Engineer: How does a nanobody grip exposed strands where hydrophobic side chains lie among acidic ones, with a largely polar helix alongside? That is the problem posed by this nuclear transport factor 2 family protein from Miniimonas.

Target: MIEPSGTASLHEAESAFQVAFRTGDVVALEEILHPDVRYVGPDGITVDRAADLAARRSGVLVLDEVVELDREVQVFGPVGVSRVLLHLAGSVSGQPIDATLIYTRTWQWVEGRWIVVAAHASLGAVGSQVQAA

Starting nanobody: QVQLVESGGGLVQAGGSLRLSCAASESLFSIYKMGWFRQAPGPEREFVATILLDKDRTYYRNSVKGRFTISRDNAKNTVYLQMNNMKPEDTAVYYCAADTGSDREVTGGYDYWGQGTQVTVSS

Modelled complex:
Amino acid sequence: MIEPSGTASLHEAESAFQVAFRTGDVVALEEILHPDVRYVGPDGITVDRAADLAARRSGVLVLDEVVELDREVQVFGPVGVSRVLLHLAGSVSGQPIDATLIYTRTWQWVEGRWIVVAAHASLGAVGSQVQAA
Amino acid sequence: QVQLVESGGGLVQAGGSLRLSCAASESLFSIYKMGWFRQAPGPEREFVATILLDKDRTYYRNSVKGRFTISRDNAKNTVYLQMNNMKPEDTAVYYCAADTGSDREVTGGYDYWGQGTQVTVSS
């Protein structure tokens, strides 16, 4: 029996989102993000889909490296939640970033696919370092 | 297909040290990242440490940073977790995991997992 909105399909959707997220694939991101999505960053500022995509198109947000350190998914009928621990390196408005964040994404199963309807990021409990001792 | 075999678990007193090993069935040069996770009874599995094998870049859970060190030996295709100043909270089954970069969108972004090794820290 195929379960189109189960945990396996949410894992696949999260993986597809992360490919688009890492590569800055604005077309793919636009397809996965709900038009009314709201993202709240670790600074507490809310960003809508148009602003997020514009930051990628303009080069305000550039990601050079995205490393997934951990992932959990939960499915509640047509609602999904993914939580991922990501290390990001790149730049925002020309300022370097090198941070570990926990992203919580809320997904909705609509017309045979998962779409992101909300997201939040907070500072992760993980640090990075160049090869230590 | 990568097989991972953990070893080195056991019983240690609080404040003590233990070194875990994870032998990979393939060259570490063919693996993007390897990491250690742990699972205690009740709580979900949690991230402990990861090494990016192409860059020697390491990441640690904050509660173990400064106490645990992940490292590798390319000649033995082995990744290690040196655990110092251990605490009862470190008691768990420790799992080694690997991401070859081709199927990295499996659980936790790691494609292959070992069977785990028990670590018990007594007070």

Analyst: It must cover the hydrophobic patch while accommodating the charges. Nothing here has been made or tested; all structures and binding effects are predictions. Numbering runs sequentially along each chain, not by an antibody scheme. Initially, binder F47, T50 and Y59 surround target L69, while binder R45 and R57 pair with target D70 and E65.

Engineer: Y59 in CDR2 rests against target L69, H87 and S128. Would Y59T make the nanobody bind any differently?

Analyst: Yes, far more weakly, by prediction. No reliable pose emerges. Threonine is probably too short to replace the ring's broad cover of that patch.

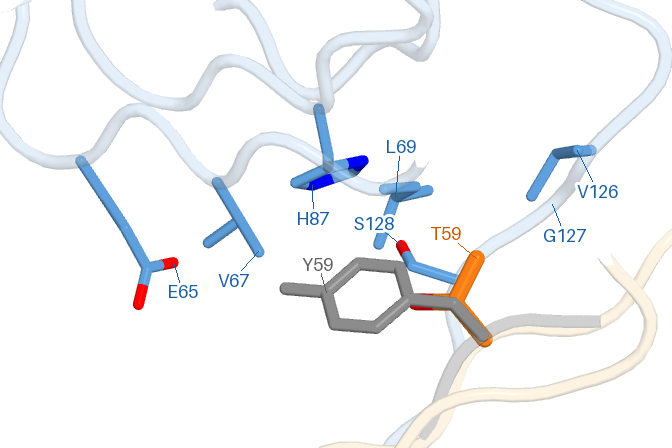
Y59T near target L69, H87 and S128, with the old side chain gray, the new orange and target residues blue. In every panel, a dashed line is a polar contact in that particular model; the discussion ignores those that don't recur across predictions.

Engineer: Binder L52 contacts target V67, D56 grazes target Q131, and G109's backbone hydrogen-bonds to target E68. Does combining L52F, D56S and G109L damage the interface?

Analyst: Yes, predicted binding suffers greatly, with no dependable placement. Either larger side chain might crowd the strands, but the changes cannot be separated.

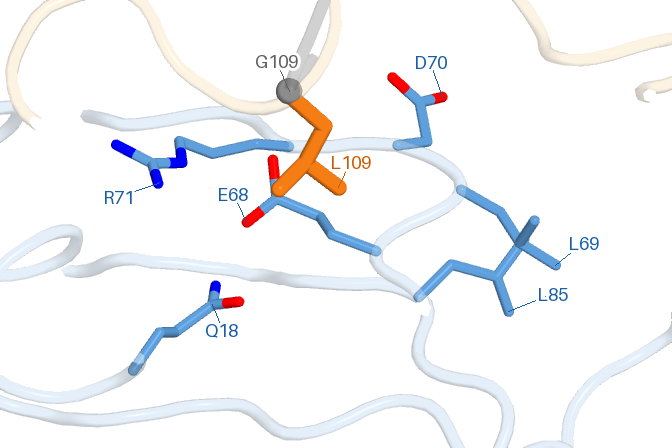
G109L near target E68, D70 and R71.

Engineer: Binder D56 and R104 only brush target Q131 and R22, respectively. Would skipping D56G with R104A mean missing a better binder?

Analyst: Yes, keep both; predicted binding improves, making this the parent. G56 has no stable contact, A104 grazes target S15, and binder K65 now meets target Q131. Less repulsion from target R22 or a more relaxed CDR2 turn could contribute.

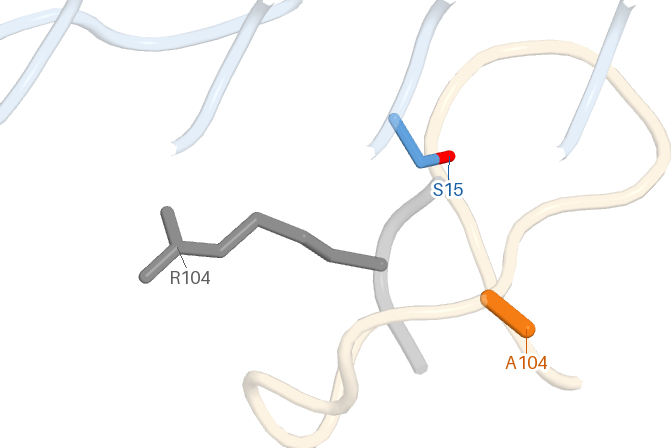
R104A near target S15.

Engineer: In CDR3, T107 has no lasting contact, while Y110 hydrogen-bonds to target L69's backbone. Do T107S and Y110P together do anything to binding?

Analyst: Yes, they are predicted to weaken it, so the parent stays. S107 brushes target S15 and R71, P110 holds no contact, and the shifted pose separates binder F37 from target D70. Proline at 110 may bend the loop unfavorably, though serine could share responsibility.

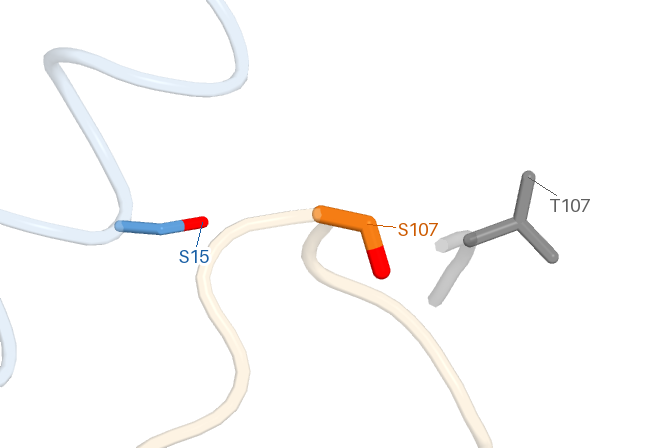
T107S near target S15.

Engineer: Binder T50 lies against target L69, and R57 forms salt bridges with target E65 and D98. Would T50D with R57G bind any differently from the parent?

Analyst: Yes, far more weakly in the prediction, without a credible pose. Both are plausible culprits: aspartate puts charge against a leucine, and glycine removes a positive partner for two acids.

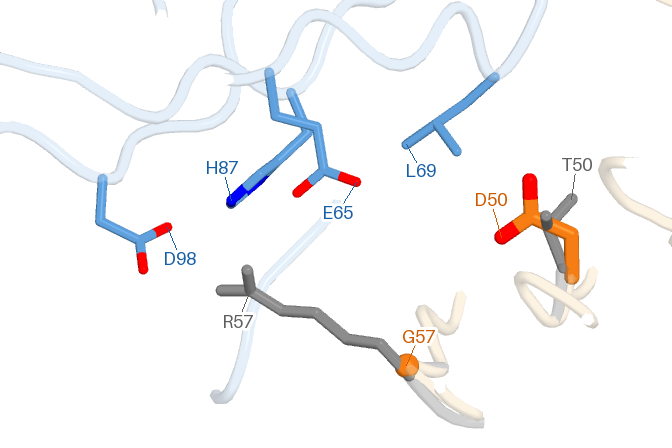
R57G and T50D near target E65, L69 and D98.

Engineer: In this parent, G109 only skims target E68 and R71. Can you tell me whether G109P damages the interface?

Analyst: No, it is expected to benefit binding, and it is carried forward. P109 nestles against target E68, D70 and R71. The pose shifts, and binder R57 and Y59 gain contacts with target S128. The ring probably adds packing surface while steadying CDR3.

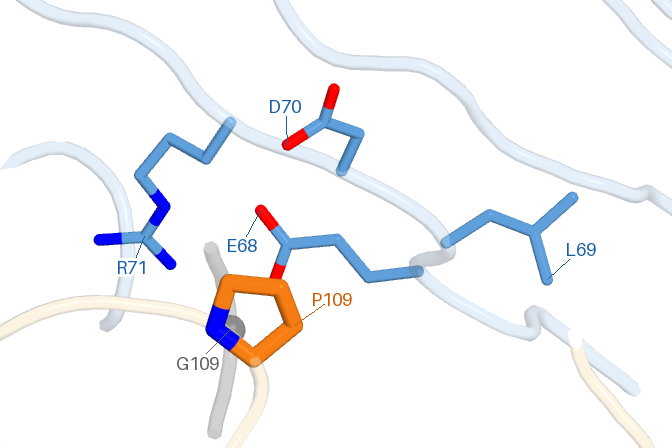
G109P near target E68, L69, D70 and R71.

Engineer: Binder A104 now lacks a stable contact, T107 grazes target H11, and G108 grazes target H11 and R71. Would dropping the combination A104K, T107N and G108H cost me a better binder?

Analyst: No, predicted binding is about the same, so the parent stands. N107's backbone bonds to target S15 and binder E105 pairs with target R22, but P109 loses target D70. Gains and losses may cancel.

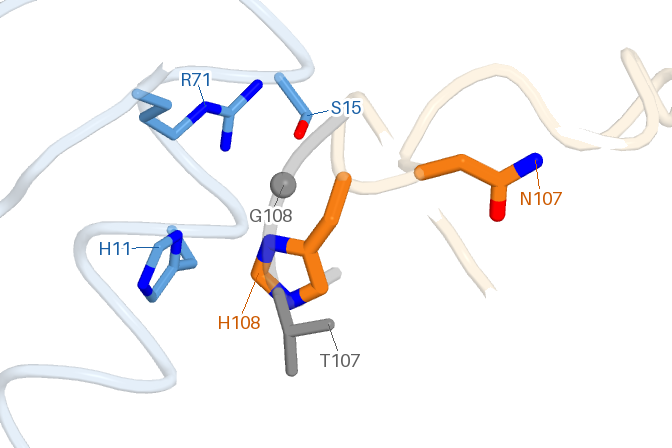
T107N and G108H near target H11, S15 and R71.

Engineer: K33 in CDR1 hydrogen-bonds to target E68's backbone. Does K33F affect binding at all?

Analyst: Yes, it sharply weakens predicted binding, leaving no trustworthy pose. Phenylalanine's side chain cannot donate that bond, and losing a positive charge beside an acidic strand probably hurts too.

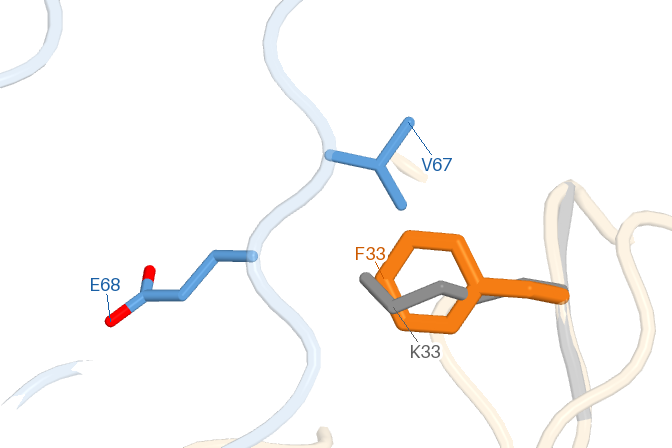
K33F near target V67 and E68.

Engineer: Its neighbor Y32 touches target E65 and V67 only lightly. Would Y32L bind any differently?

Analyst: Yes, the prediction is far weaker binding, with no settled placement. Such faint contacts do not explain the loss. Perhaps the aromatic ring supports the binder's own loops.

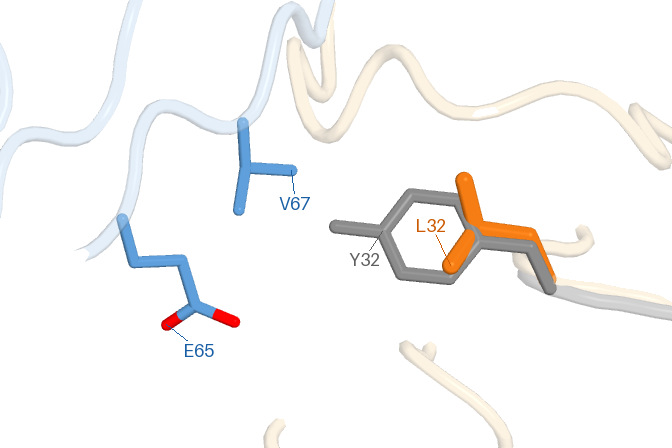
Y32L near target E65 and V67.

Engineer: Binder F29 has no persistent target contact, and G108 skims target H11 and R71. Does F29S with G108H harm the interface?

Analyst: No, binding is expected to hold, though neither change is adopted. S29 remains uninvolved and H108 skims the same pair, so the target apparently meets much the same surface.

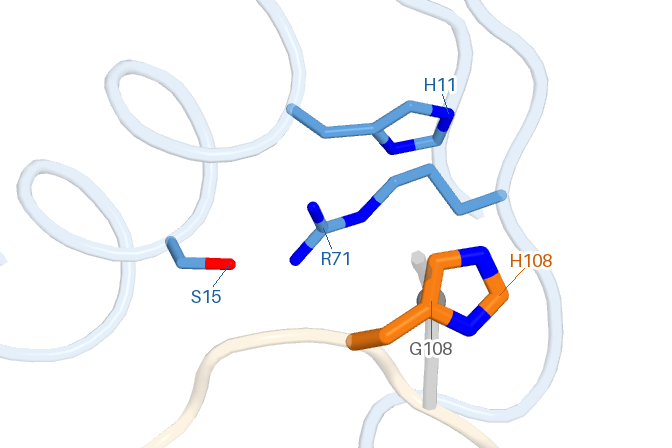
G108H near target H11, S15 and R71.

Engineer: Binder Y32 brushes target E65 and V67; R57 bonds with target H87, S128 and D98; Y59 covers target L69, H87 and S128. Would I miss a better binder by omitting the design with Y32F, R57L and Y59P?

Analyst: No, drop it; predicted binding declines. F32 presses on target V67 and L57 on target H87 and S128, while P59 retains only target L69. The new packing probably cannot repay the lost polar bonds and tyrosine surface, though no change is isolated.

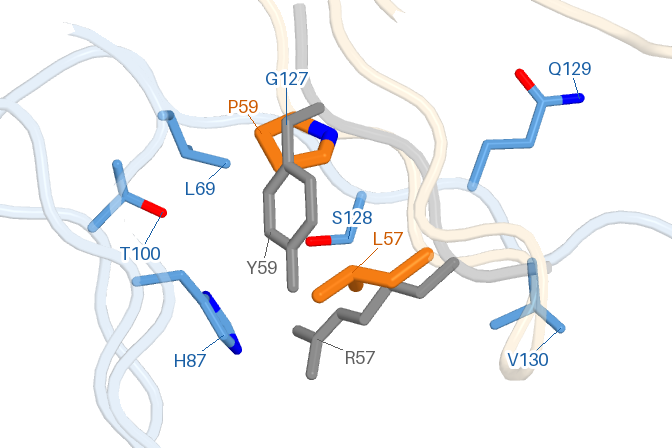
R57L and Y59P near target L69, H87 and S128.

Engineer: Binder V106 contacts target E12, T107 grazes target H11, and Y110 both touches and hydrogen-bonds to target L69. Do V106T, T107N and Y110M together do anything?

Analyst: Yes, they strengthen predicted binding, giving a new parent. T106 keeps target E12, N107 brushes target H11 and R71, and M110 has no stable contact. Binder P109 gains target L69, and F47's backbone bonds to target D70, although contacts with target Q129 are lost. Threonine may suit its acidic neighbor better, but credit belongs to the trio.

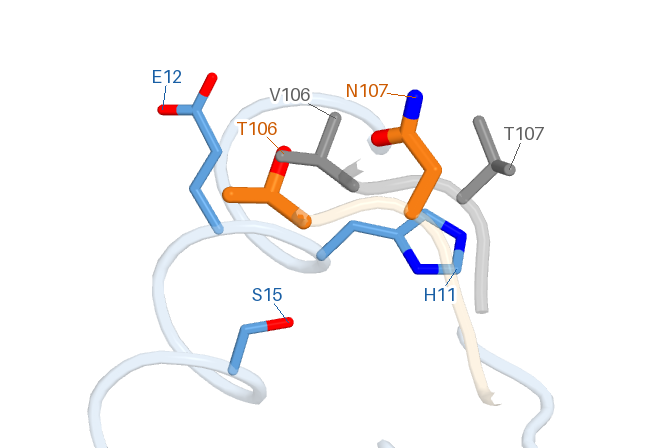
V106T and T107N near target H11, E12 and S15.

Engineer: Binder N107 and G108 both skim target H11 and R71, while P109 sits against target E68, L69 and D70. Would a design with N107T, G108Y and P109M bind differently?

Analyst: Yes, more weakly, as modelled. Yet T107's backbone bonds to target S15, Y108 leans on target H11, and M109 meets target E68, D70 and R71. These contacts leave the decline unexplained; losing proline's rigidity is one possibility.

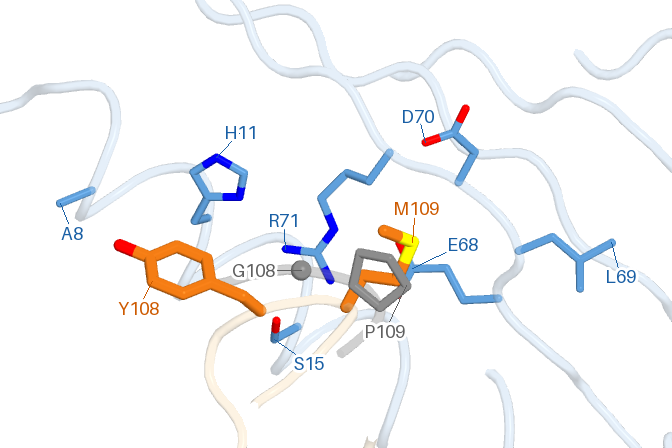
P109M and G108Y near target H11, E68, D70 and R71.

Engineer: Binder M34 makes no lasting target contact, and G108 grazes target H11, E68 and R71. Does M34I with G108H damage the interface?

Analyst: Yes, predicted binding suffers, so neither is kept. I34 remains uninvolved and H108 makes only glancing contacts. Salt bridges form to target D70 and E65, but binder R57 loses target H87. Since an earlier parent tolerates G108H in other combinations, I suspect isoleucine disturbs the packing beneath CDR1.

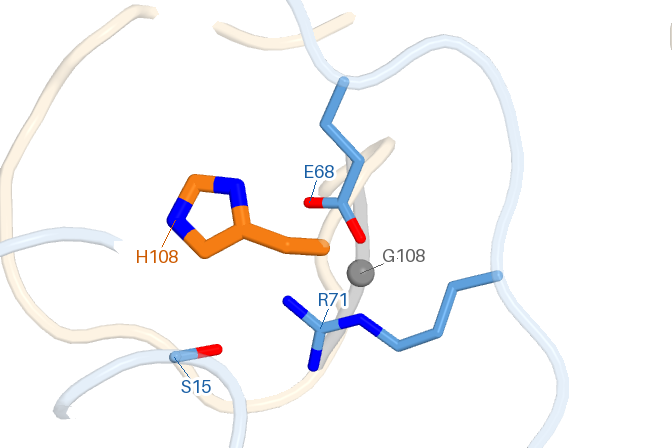
G108H near target S15, E68 and R71.

Engineer: G101 in CDR3 has no regular contact with the target. If I drop G101R, do I miss a better binder?

Analyst: Yes, keep it; it is predicted to bind better. R101 has no stable contact either, but the pose shifts. Binder F37 and R45 engage target D70 as F47's bond to it disappears, and R57 trades target H87 for E65. The effect looks indirect, perhaps through loop shape or attraction to the acidic surface.

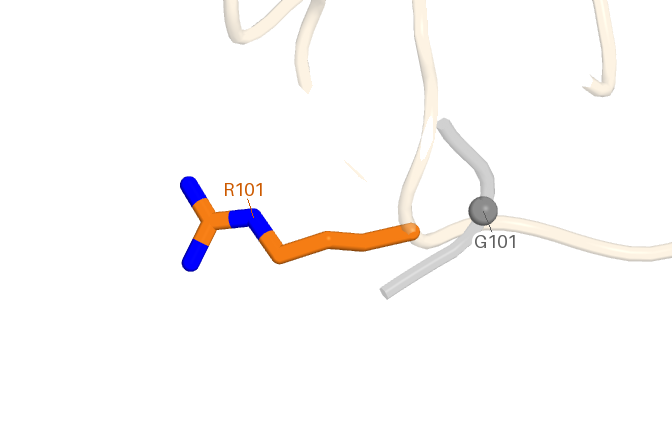
G101R, with no target residue close enough to be drawn.

Engineer: Which design comes out best overall?

Analyst: That one, carrying D56G, G101R, R104A, V106T, T107N, G109P and Y110M. Its interface is confidently modelled, and its predicted binding is far better than the start's.

Final nanobody: QVQLVESGGGLVQAGGSLRLSCAASESLFSIYKMGWFRQAPGPEREFVATILLDKGRTYYRNSVKGRFTISRDNAKNTVYLQMNNMKPEDTAVYYCAADTRSDAETNGPMDYWGQGTQVTVSS

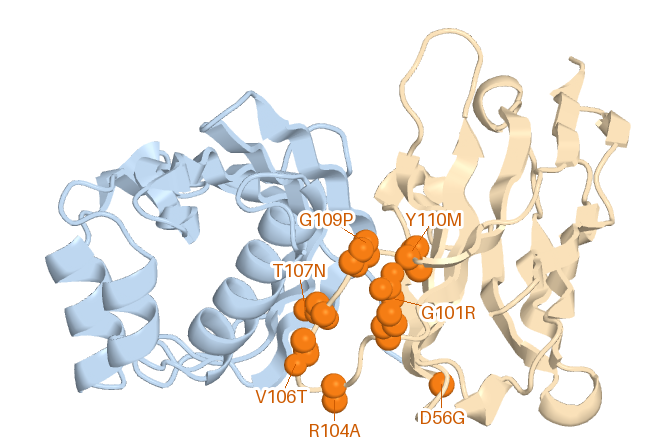
The final complex, with the target pale blue, the binder pale orange and side chains differing from the start as orange spheres.

Engineer: So what does this target want from a binder?

Analyst: The predictions favor uncharged cover over target V67, L69 and L85, supplied by binder F47, T50, L52 and especially the aromatic Y59. Around that, they favor positive side chains: K33 at target E68's backbone, R45 at target D70 and R57 at target E65.

In CDR3, they favor proline at 109 and arginine at 101, each supported by a single change. Small polar residues at 106 and 107 reach the target's helix at V19, S15 and Q18, though their evidence comes from combinations.

They argue against removing the ring at binder 32 or 59, or making 33 hydrophobic. Less certainly, avoid an acid at 50, losing arginine at 57, and proline at 110.